# Side-chain chemistry of a nanobody against a bacterial DGC domain protein

How can a binder cover a greasy patch with charged groups all around it? This site on a bacterial DGC domain protein sets nonpolar helical side chains beside acids, bases and exposed loop backbone. Burying nonpolar surface is generally favorable, while taking water away from a polar group has a cost. Every structure and every effect on binding described here is computed, not measured.

Target sequence: MKDCQDKLLVYACSGCSSAAQTANNIALKMDREDVAEMSCIAGVGGDVKPLVKTATSGRPIIAIDGCPLHCAKHCLARHDVSPEWHVDLSTYAIKKQKGVDPDPEEVDRTYTLLIREMPKQMND

Starting nanobody: QLQLVESGGGLVQAGGSLRLSCTASGSIALAGWFRQGPGKEREFVAVIIWKTANAYYVDSVKGRFTISRDNAKNTLYLQMNSLKSEDTAVYYCAALHRNNGYKLYWGKGTRVTVSS

Co-folded model of the target and the binder:
């Protein structure tokens, strides 16, 4: 355990599908409600030094992927980073649909479930 | 480090009310109440986002329990109304510390017993 710790980081996969955008919207809501700090998964995947430095800082991480491809988790793994909590939205019955915007009600419902689980999941 | 001190537990008859308090020694991002009944696993009761006061509940307590916080006193509350025997448990407050890696801290618990 580090002696000095910063805010929880959240990363979300990025893409055009409804599931990827649901992951992004959830991460953004965590940031806006000051539950986590959202950082840039594209920078981690692209080896952009200051963004990799943030990801490898030892701060606790939640990674939210919209589907079983786990792009956000894989981006972090390139730098030997494993999230404290990995969320795969396909296990929350969220369908991956191309050309469709995320359903705001589904985003809110899923956010609620994740907030309820967060204390338990971040215990380990 | 974040220290959490609960109070307000006790013996109450079914249909009655209790108010639990939890005072924290540090900055909170997310806080909530969990409970553990006899022979059961610890379960989620309610959580509140400290910045916005947005609250979320397990279905079995909706409409009966209210989680709230007093930012000036750094204190979390659980108002429990219309208590049922099924609510009998040790109640724990828990909080994610904003400035210490969002580490989860637990209180020691306060016992609530609901008699019929």
């Amino acid at each position: 355990m580090k002696d000095c710790q910063d805010k929880l980081l959240v990363y979300a996969c990025s893409g055009c599908s409804s599931a990827a955008q649901t992951a992004n919207n959830i991460a953004l809501k965590m940031d806006r409600e000051d539950v986590a700090e959202m950082s840039c998964i594209a920078g981690v995947g692209g080896d952009v030094k200051p963004l990799v430095k943030t990801a490898t800082s030892g701060r606790p991480i939640i990674a939210i992927d919209g589907c079983p491809l786990h792009c956000a988790k894989h981006c972090l793994a390139r730098h030997d980073v494993s999230p404290e909590w990995h969320v795969d939205l396909s296990t929350y019955a969220i369908k991956k649909q191309k050309g469709v915007d995320p359903d705001p009600e589904e985003v809110d419902r899923t956010y609620t479930l994740l907030i309820r689980e967060m204390p338990k999941q971040m215990n380990d | 480090q974040l220290q959490l001190v609960e109070s307000g537990g006790g013996l109450v008859q079914a249909g009655g009310s209790l108010r639990l308090s939890c005072t924290a020694s540090g900055s909170i991002a997310l806080a909530g109440w969990f409970r553990q009944g006899p022979g059961k696993e610890r379960e989620f009761v309610a959580v509140i986002i400290w910045k916005t006061a947005n609250a979320y509940y397990v279905d079995s307590v909706k409409g009966r329990f209210t989680i709230s916080r007093d930012n000036a006193k750094n204190t979390l509350y659980l108002q429990m109304n219309s208590l049922k025997s099924e609510d009998t448990a040790v109640y724990y407050c828990a909080a994610l510390h904003r400035n210490n890696g969002y580490k989860l801290y637990w209180g020691k618990g306060t016992r609530v017993t609901v008699s019929s």

Numbering is sequential along each chain, with no antibody scheme. Each variant is compared with the parent sequence, meaning the best design so far, and its swaps are carried forward only if it improves on that parent.

## T52V/Y102V

Binder T52 rests against target E33. Binder Y102 lies across target K7, L8 and V35 and hydrogen-bonds to the backbone of target D34. With both swapped for valine, predicted binding is stronger, and this variant becomes the parent sequence.

V52 still meets target E33, V102 sits against target P60 instead, and binder I49 gains contact with target Y111. The smaller residue at 102 may let the binder settle differently, but neither swap can be credited alone.

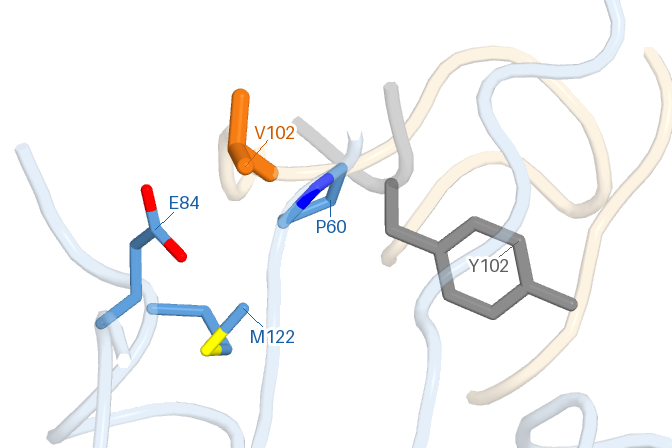
Y102V, with the old binder laid onto the new pose, shows the old side chain in gray, the new in orange and target P60, E84 and M122 in blue. In every panel, a dashed line is a polar contact in that particular model; the text follows the consensus of the predictions, so the two can differ.

## N99Y

Binder N99, here swapped for tyrosine, only grazes target D3, C4, D6 and K7. Predicted binding is about the same, so the parent sequence stays.

The tyrosine lies against target Q5, D6 and K7, while binder N54 loses its hydrogen bond to target E33. The changes may offset each other, or both may matter little.

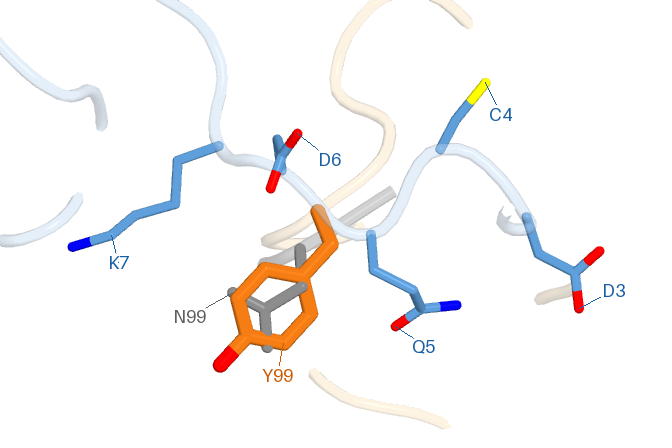
N99Y is shown beside target residues D3 through K7.

## L30Q/K51R

Binder L30 contacts target M118 and P119. Binder K51 runs along target E33 and D34 and hydrogen-bonds to the backbone of target R32. With glutamine at 30 and arginine at 51, the variant is predicted to bind far more weakly.

No reliable bound arrangement emerges. Glutamine may be too polar for its neighbors, or arginine's broad tip may not fit where lysine does.

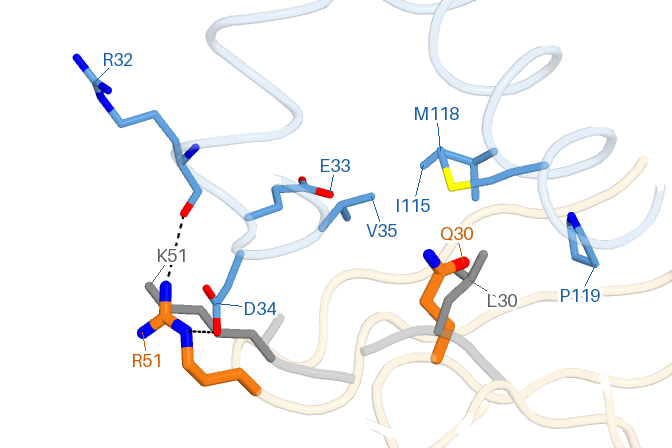
L30Q and K51R appear with target R32, E33, D34, M118 and P119.

## K51R/L96V

The same swap of binder K51, beside target R32, E33 and D34, now accompanies a shortening of binder L96, which touches target M118 and M122. The modelled interaction gets much weaker.

The new contacts cannot be assigned with confidence. Its presence in both variants makes K51R a suspect, even though it conserves charge, but valine could also fall short of the methionines.

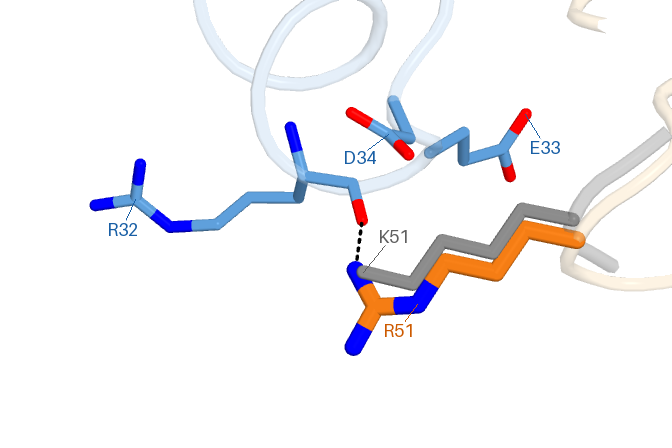
K51R is drawn with target R32, E33 and D34.

## R98D

Binder R98 forms a salt bridge with target D34 and sits near the like charge of target K7. Swapping it for aspartate is computed to be highly unfavorable.

The binder's placement becomes uncertain. Aspartate probably replaces an attraction to target D34 with a repulsion, and any relief near target K7 seems too small to compensate.

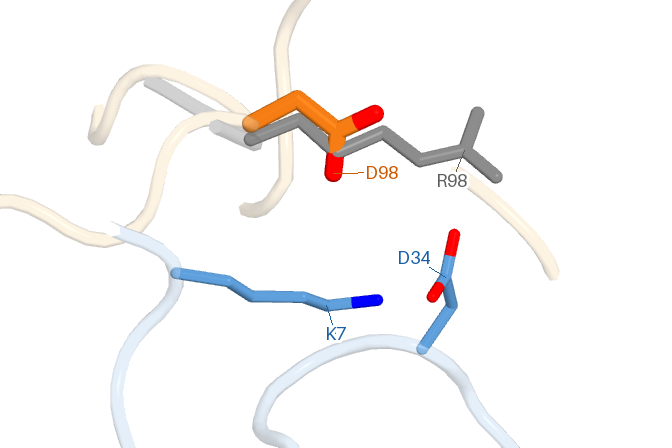
R98D is laid onto the parent's pose beside target K7 and D34.

## V47Y

This swap puts tyrosine in place of binder V47, which sits against target I115 and R116. By the model, the variant is far less likely to bind.

There is no dependable pose to inspect. A plausible cause is that the large, rigid ring cannot fit between the nanobody's body and the target helix.

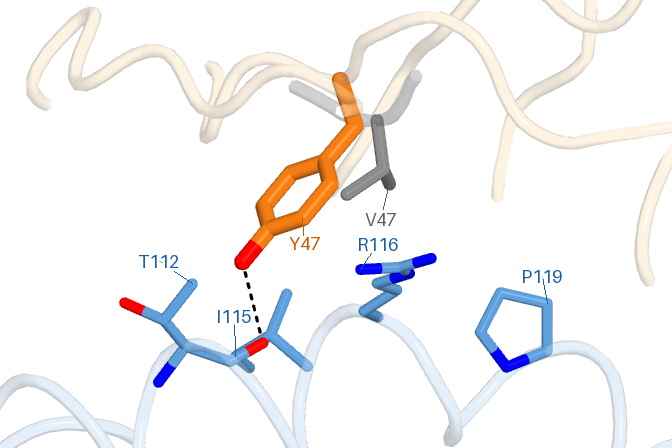
V47Y is shown with target T112, I115, R116 and P119.

## V102I/K103M

Binder V102 rests on target P60, while binder K103 skims target M122 and D124. With isoleucine and methionine in their places, predicted binding is weaker.

Although larger than valine, I102 hardly meets target P60. M103 finds no consistent partner, and binder W106 loses a hydrogen bond to target N123. The binder loop may have shifted, through either swap.

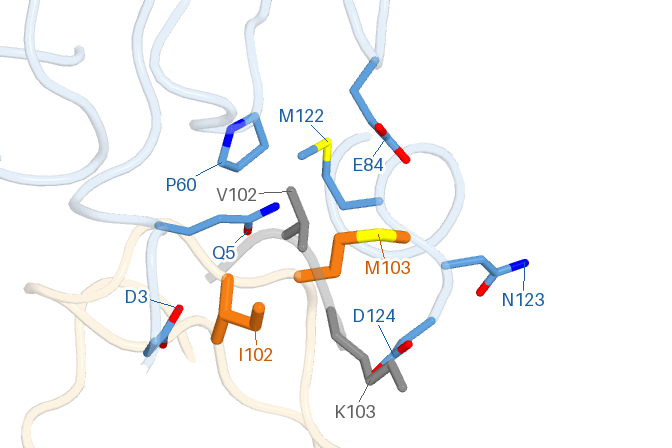
V102I and K103M appear with target P60, M122, N123 and D124.

## N99Y/N100S

Binder N99 lightly brushes target D3, C4, D6 and K7, and binder N100 just reaches target D6. Swapping them for tyrosine and serine leaves the modelled interaction essentially unchanged, and neither swap is kept.

Y99 makes a backbone-to-backbone hydrogen bond with target D6, while S100 only grazes target D3, C4 and D6. Such a bond needs no particular side chain, which may help explain the tolerance.

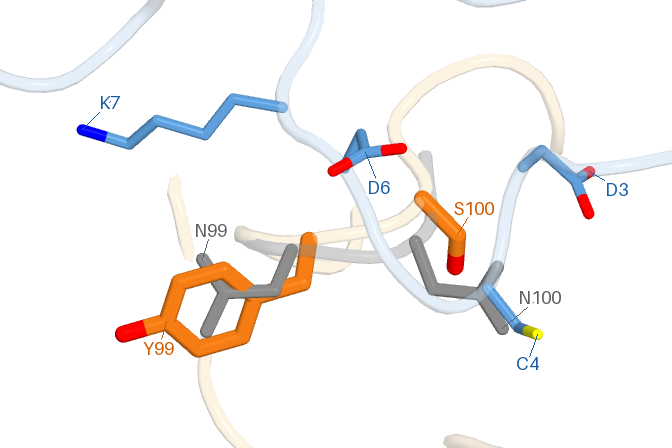
N99Y and N100S are drawn near target D3, C4, D6 and K7.

## V47L

Binder V47, against target I115 and R116, grows by one carbon to leucine. The variant is predicted to bind more tightly and becomes the parent sequence.

L47 keeps those contacts and extends to target P119, although the hydrogen bond from binder N54 to target E33 is lost. Leucine probably fills space that valine leaves empty, without the bulk of tyrosine.

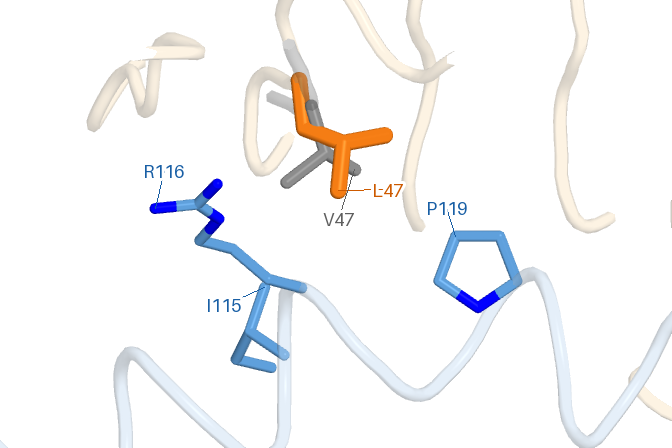
V47L is shown with target I115, R116 and P119.

## V52D

Binder V52 leans on target E33 and is swapped for aspartate. Predicted binding is much weaker.

D52 still touches target E33, bringing negative charges together. Binder L30 moves from target M118 and P119 to V35, and binder I49 loses target Y111, though binder N54 regains its hydrogen bond. Repulsion likely disturbs the fit well beyond the swapped residue.

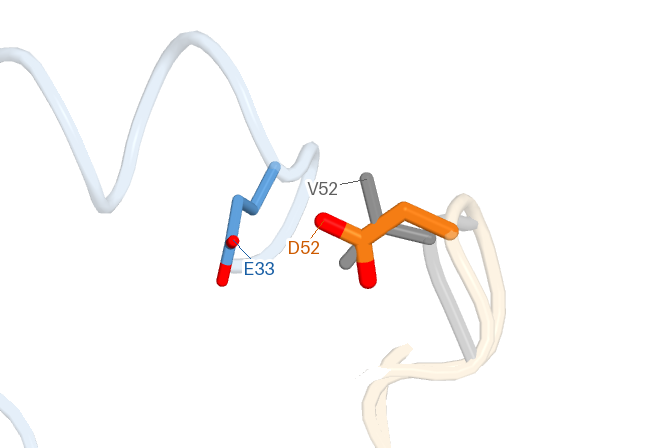
V52D appears beside target E33.

## R98D/K103I

In the current parent sequence, binder R98 lies against target D34 in a salt bridge, and binder K103 contacts target D124. With aspartate and isoleucine there, the nanobody is far less likely to bind, by the model.

No trustworthy pose is found. R98D alone is very damaging in an earlier parent and could account for this result, so the effect of K103I remains unknown.

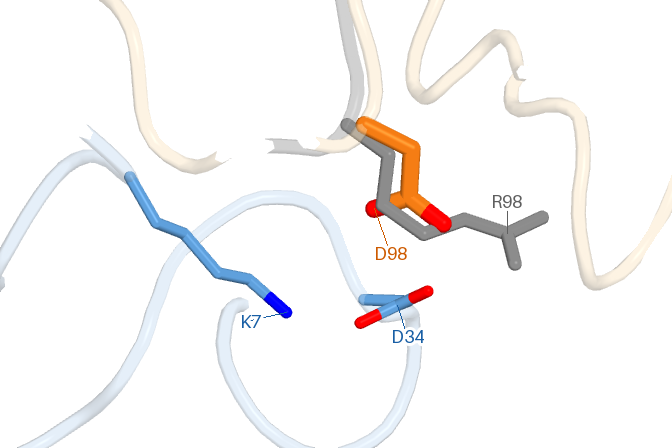
R98D is overlaid on the parent's pose with target K7 and D34.

## L47E

Glutamate replaces binder L47, which touches target I115, R116 and P119. The swap is computed to be strongly unfavorable.

The model cannot place this binder confidently. Glutamate could in principle pair with target R116, but the cost of burying a charge beside isoleucine and proline probably dominates.

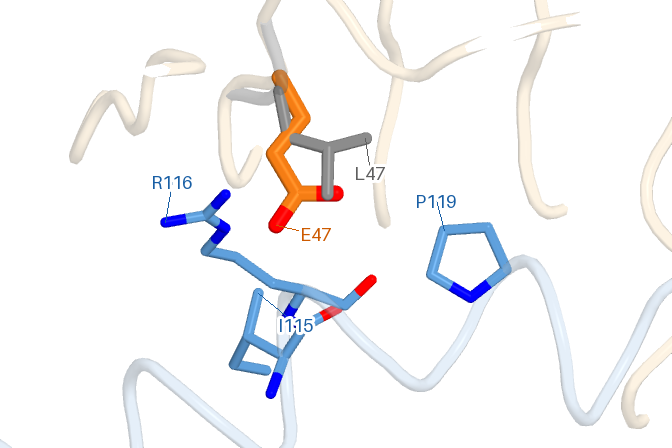
L47E is laid onto the parent's pose near target I115, R116 and P119.

## N100R

Binder N100, here swapped for arginine, makes only glancing contact with target D6 and K7. Predicted binding holds about steady, and the parent sequence is retained.

R100 reaches target Q5. This position probably lies at the exposed rim, where an added contact is worth little.

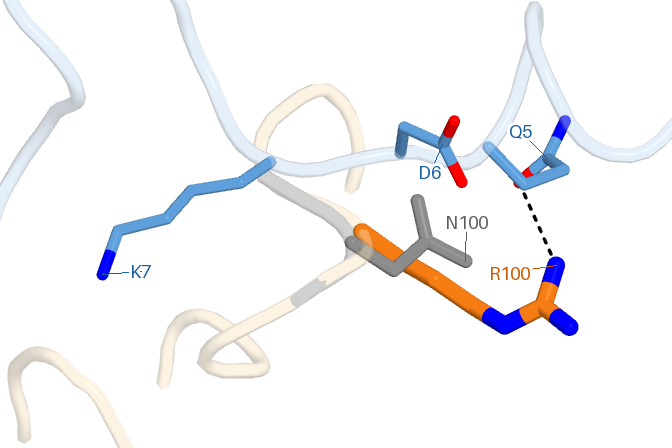
N100R is drawn with target Q5, D6 and K7.

## V102K

Binder V102 sits on target P60 and is swapped for lysine. The modelled interaction gets stronger, making this variant the parent sequence.

K102 keeps target P60 and also reaches target D6, while binder N54 again hydrogen-bonds to target E33. Lysine's hydrocarbon stem can plausibly do valine's job while bringing a positive charge toward an acidic loop, although no salt bridge is seen.

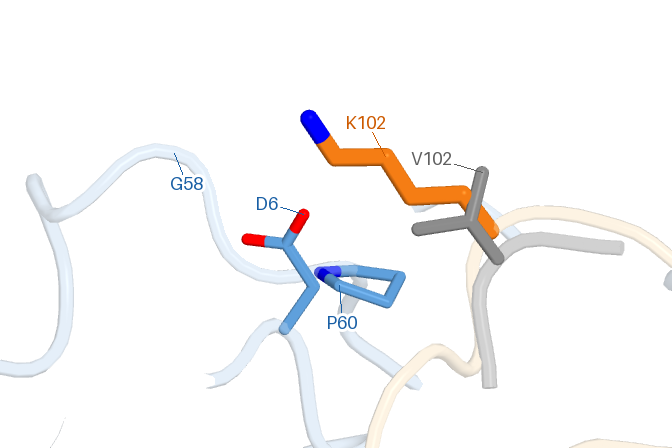
V102K is shown with target D6, G58 and P60.

## L47N/G101R

Binder L47 contacts target I115, R116 and P119, and binder G101 shares a backbone hydrogen bond with target D6. Given asparagine at 47 and arginine at 101, the nanobody is predicted to bind much more weakly.

N47 trades its packing for a hydrogen bond to the backbone of target I115. R101 keeps the bond to target D6, lies against target L8 and V35, and hydrogen-bonds to the backbone of target D34 and V35. Binder R98 loses its packing against target D34. Lost nonpolar contact at 47 may outweigh the new bonds, though R101 could share the blame.

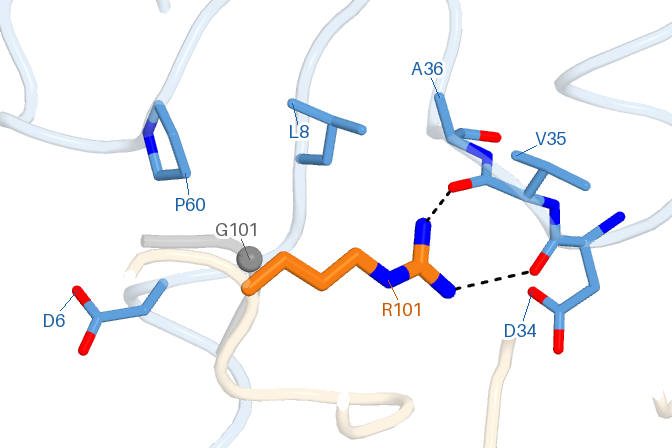
G101R appears among target D6, L8, D34 and V35.

## I49K

Binder I49 nestles among target E33, V35, Y111 and I115. With lysine in its place, predicted binding is far weaker.

The resulting pose is too uncertain to read. Despite the nearby glutamate, these surroundings are mostly nonpolar and probably suit a branched hydrocarbon better than a buried charge.

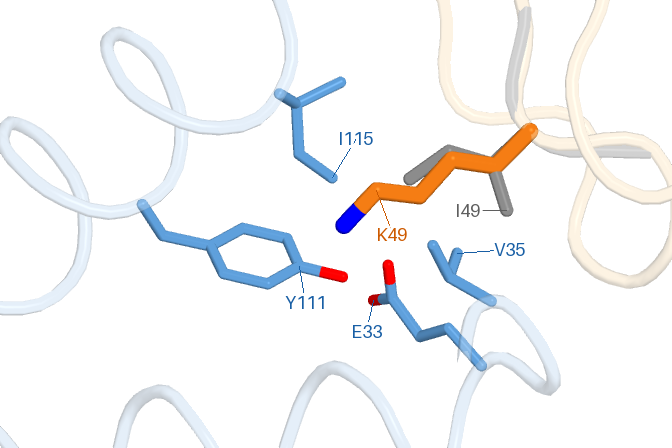
I49K is overlaid on the parent's pose with target E33, V35, Y111 and I115.

## N100R/G101I

Binder N100 skims target D6 and K7, and binder G101 bonds to the backbone of target D6. Swapping them for arginine and isoleucine is computed to be unfavorable.

R100 only brushes target D6. I101 meets target L8 but loses its backbone bond, and the bonds from binder N99 and W106 to target K7 and N123 also go. New contacts with target M118 and M122 apparently do not compensate. Since N100R alone is neutral in an earlier parent, G101I is the likelier cause, perhaps by restricting the loop's shape.

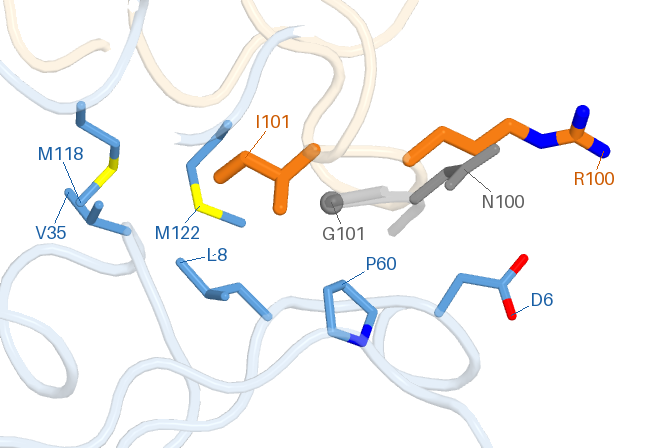
N100R and G101I are drawn with target D6, L8, V35 and P60.

## N54H

Histidine replaces binder N54, which hydrogen-bonds to target E33. The variant is predicted to bind about as tightly as the parent sequence, which stays in place.

H54 bonds to the same glutamate, so one hydrogen-bond donor appears to stand in for another.

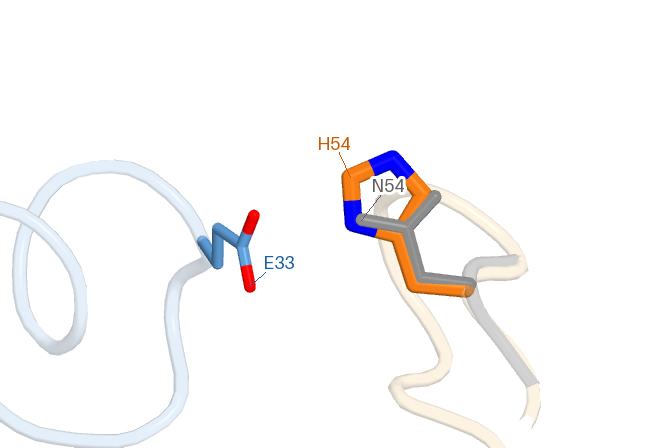
N54H is shown beside target E33.

## K51V/G101L

Binder K51 bonds to the backbone of target R32 and lies along target E33 and D34, while binder G101 bonds to the backbone of target D6. With valine and leucine at these positions, the modelled interaction gets far weaker.

Both hydrogen bonds disappear, leaving V51 against target D34 and L101 against target L8. Binder L47, I49 and R98 also lose packing with target R116, Y111 and D34, respectively. Either swap could be loosening the wider interface.

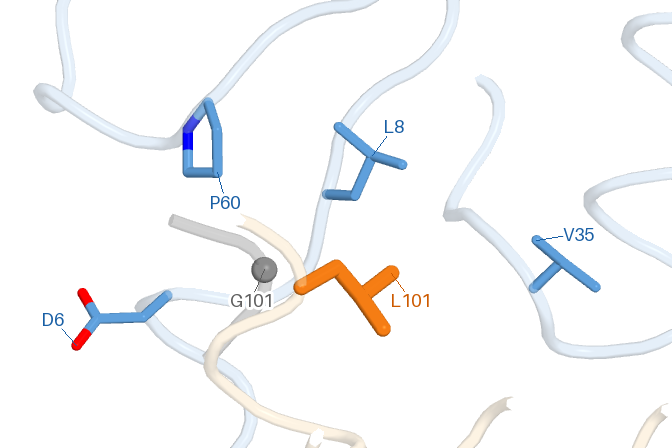
G101L appears with target D6, L8, V35 and P60.

## V47L/T52V/Y102K: what the predictions favor

The best design overall differs from the start by V47L/T52V/Y102K. Its predicted binding is far stronger, and its interface is modelled with confidence.

Final sequence: QLQLVESGGGLVQAGGSLRLSCTASGSIALAGWFRQGPGKEREFVALIIWKVANAYYVDSVKGRFTISRDNAKNTLYLQMNSLKSEDTAVYYCAALHRNNGKKLYWGKGTRVTVSS

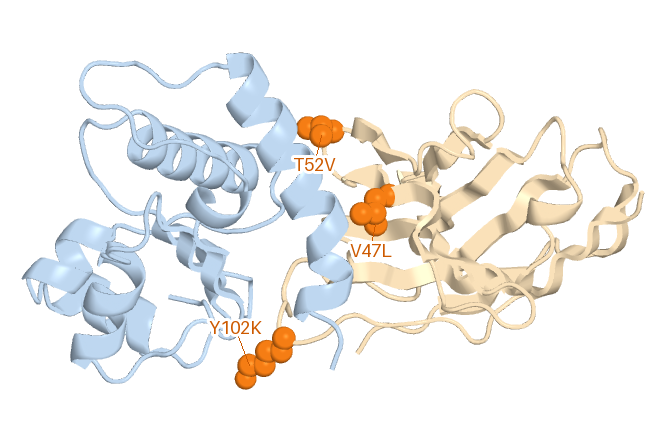
The final complex shows the target in pale blue and the binder in pale orange, with side chains that differ from the start as orange spheres.

The predictions favor a nonpolar center over target I115, M118 and P119, supplied by binder L30, F34, L47, I49, Y56 and L104. Leucine is the best residue tried at 47, ahead of valine, and isoleucine suits 49 far better than lysine.

Beside target E33 and D34, they favor binder R98 for its salt bridge and an uncharged residue such as valine at 52. Binder K51 seems worth keeping, although it is only ever swapped alongside another residue. Position 54 accepts asparagine or histidine.

Near target D6 and P60, they favor lysine at binder position 102 and probably glycine at 101, while the swaps tried at 99 and 100 make little difference by themselves. The changes to avoid, by the model, are a charge at 47 or 49, a bulky ring at 47, and an acid at 52 or 98 facing the target's own acids.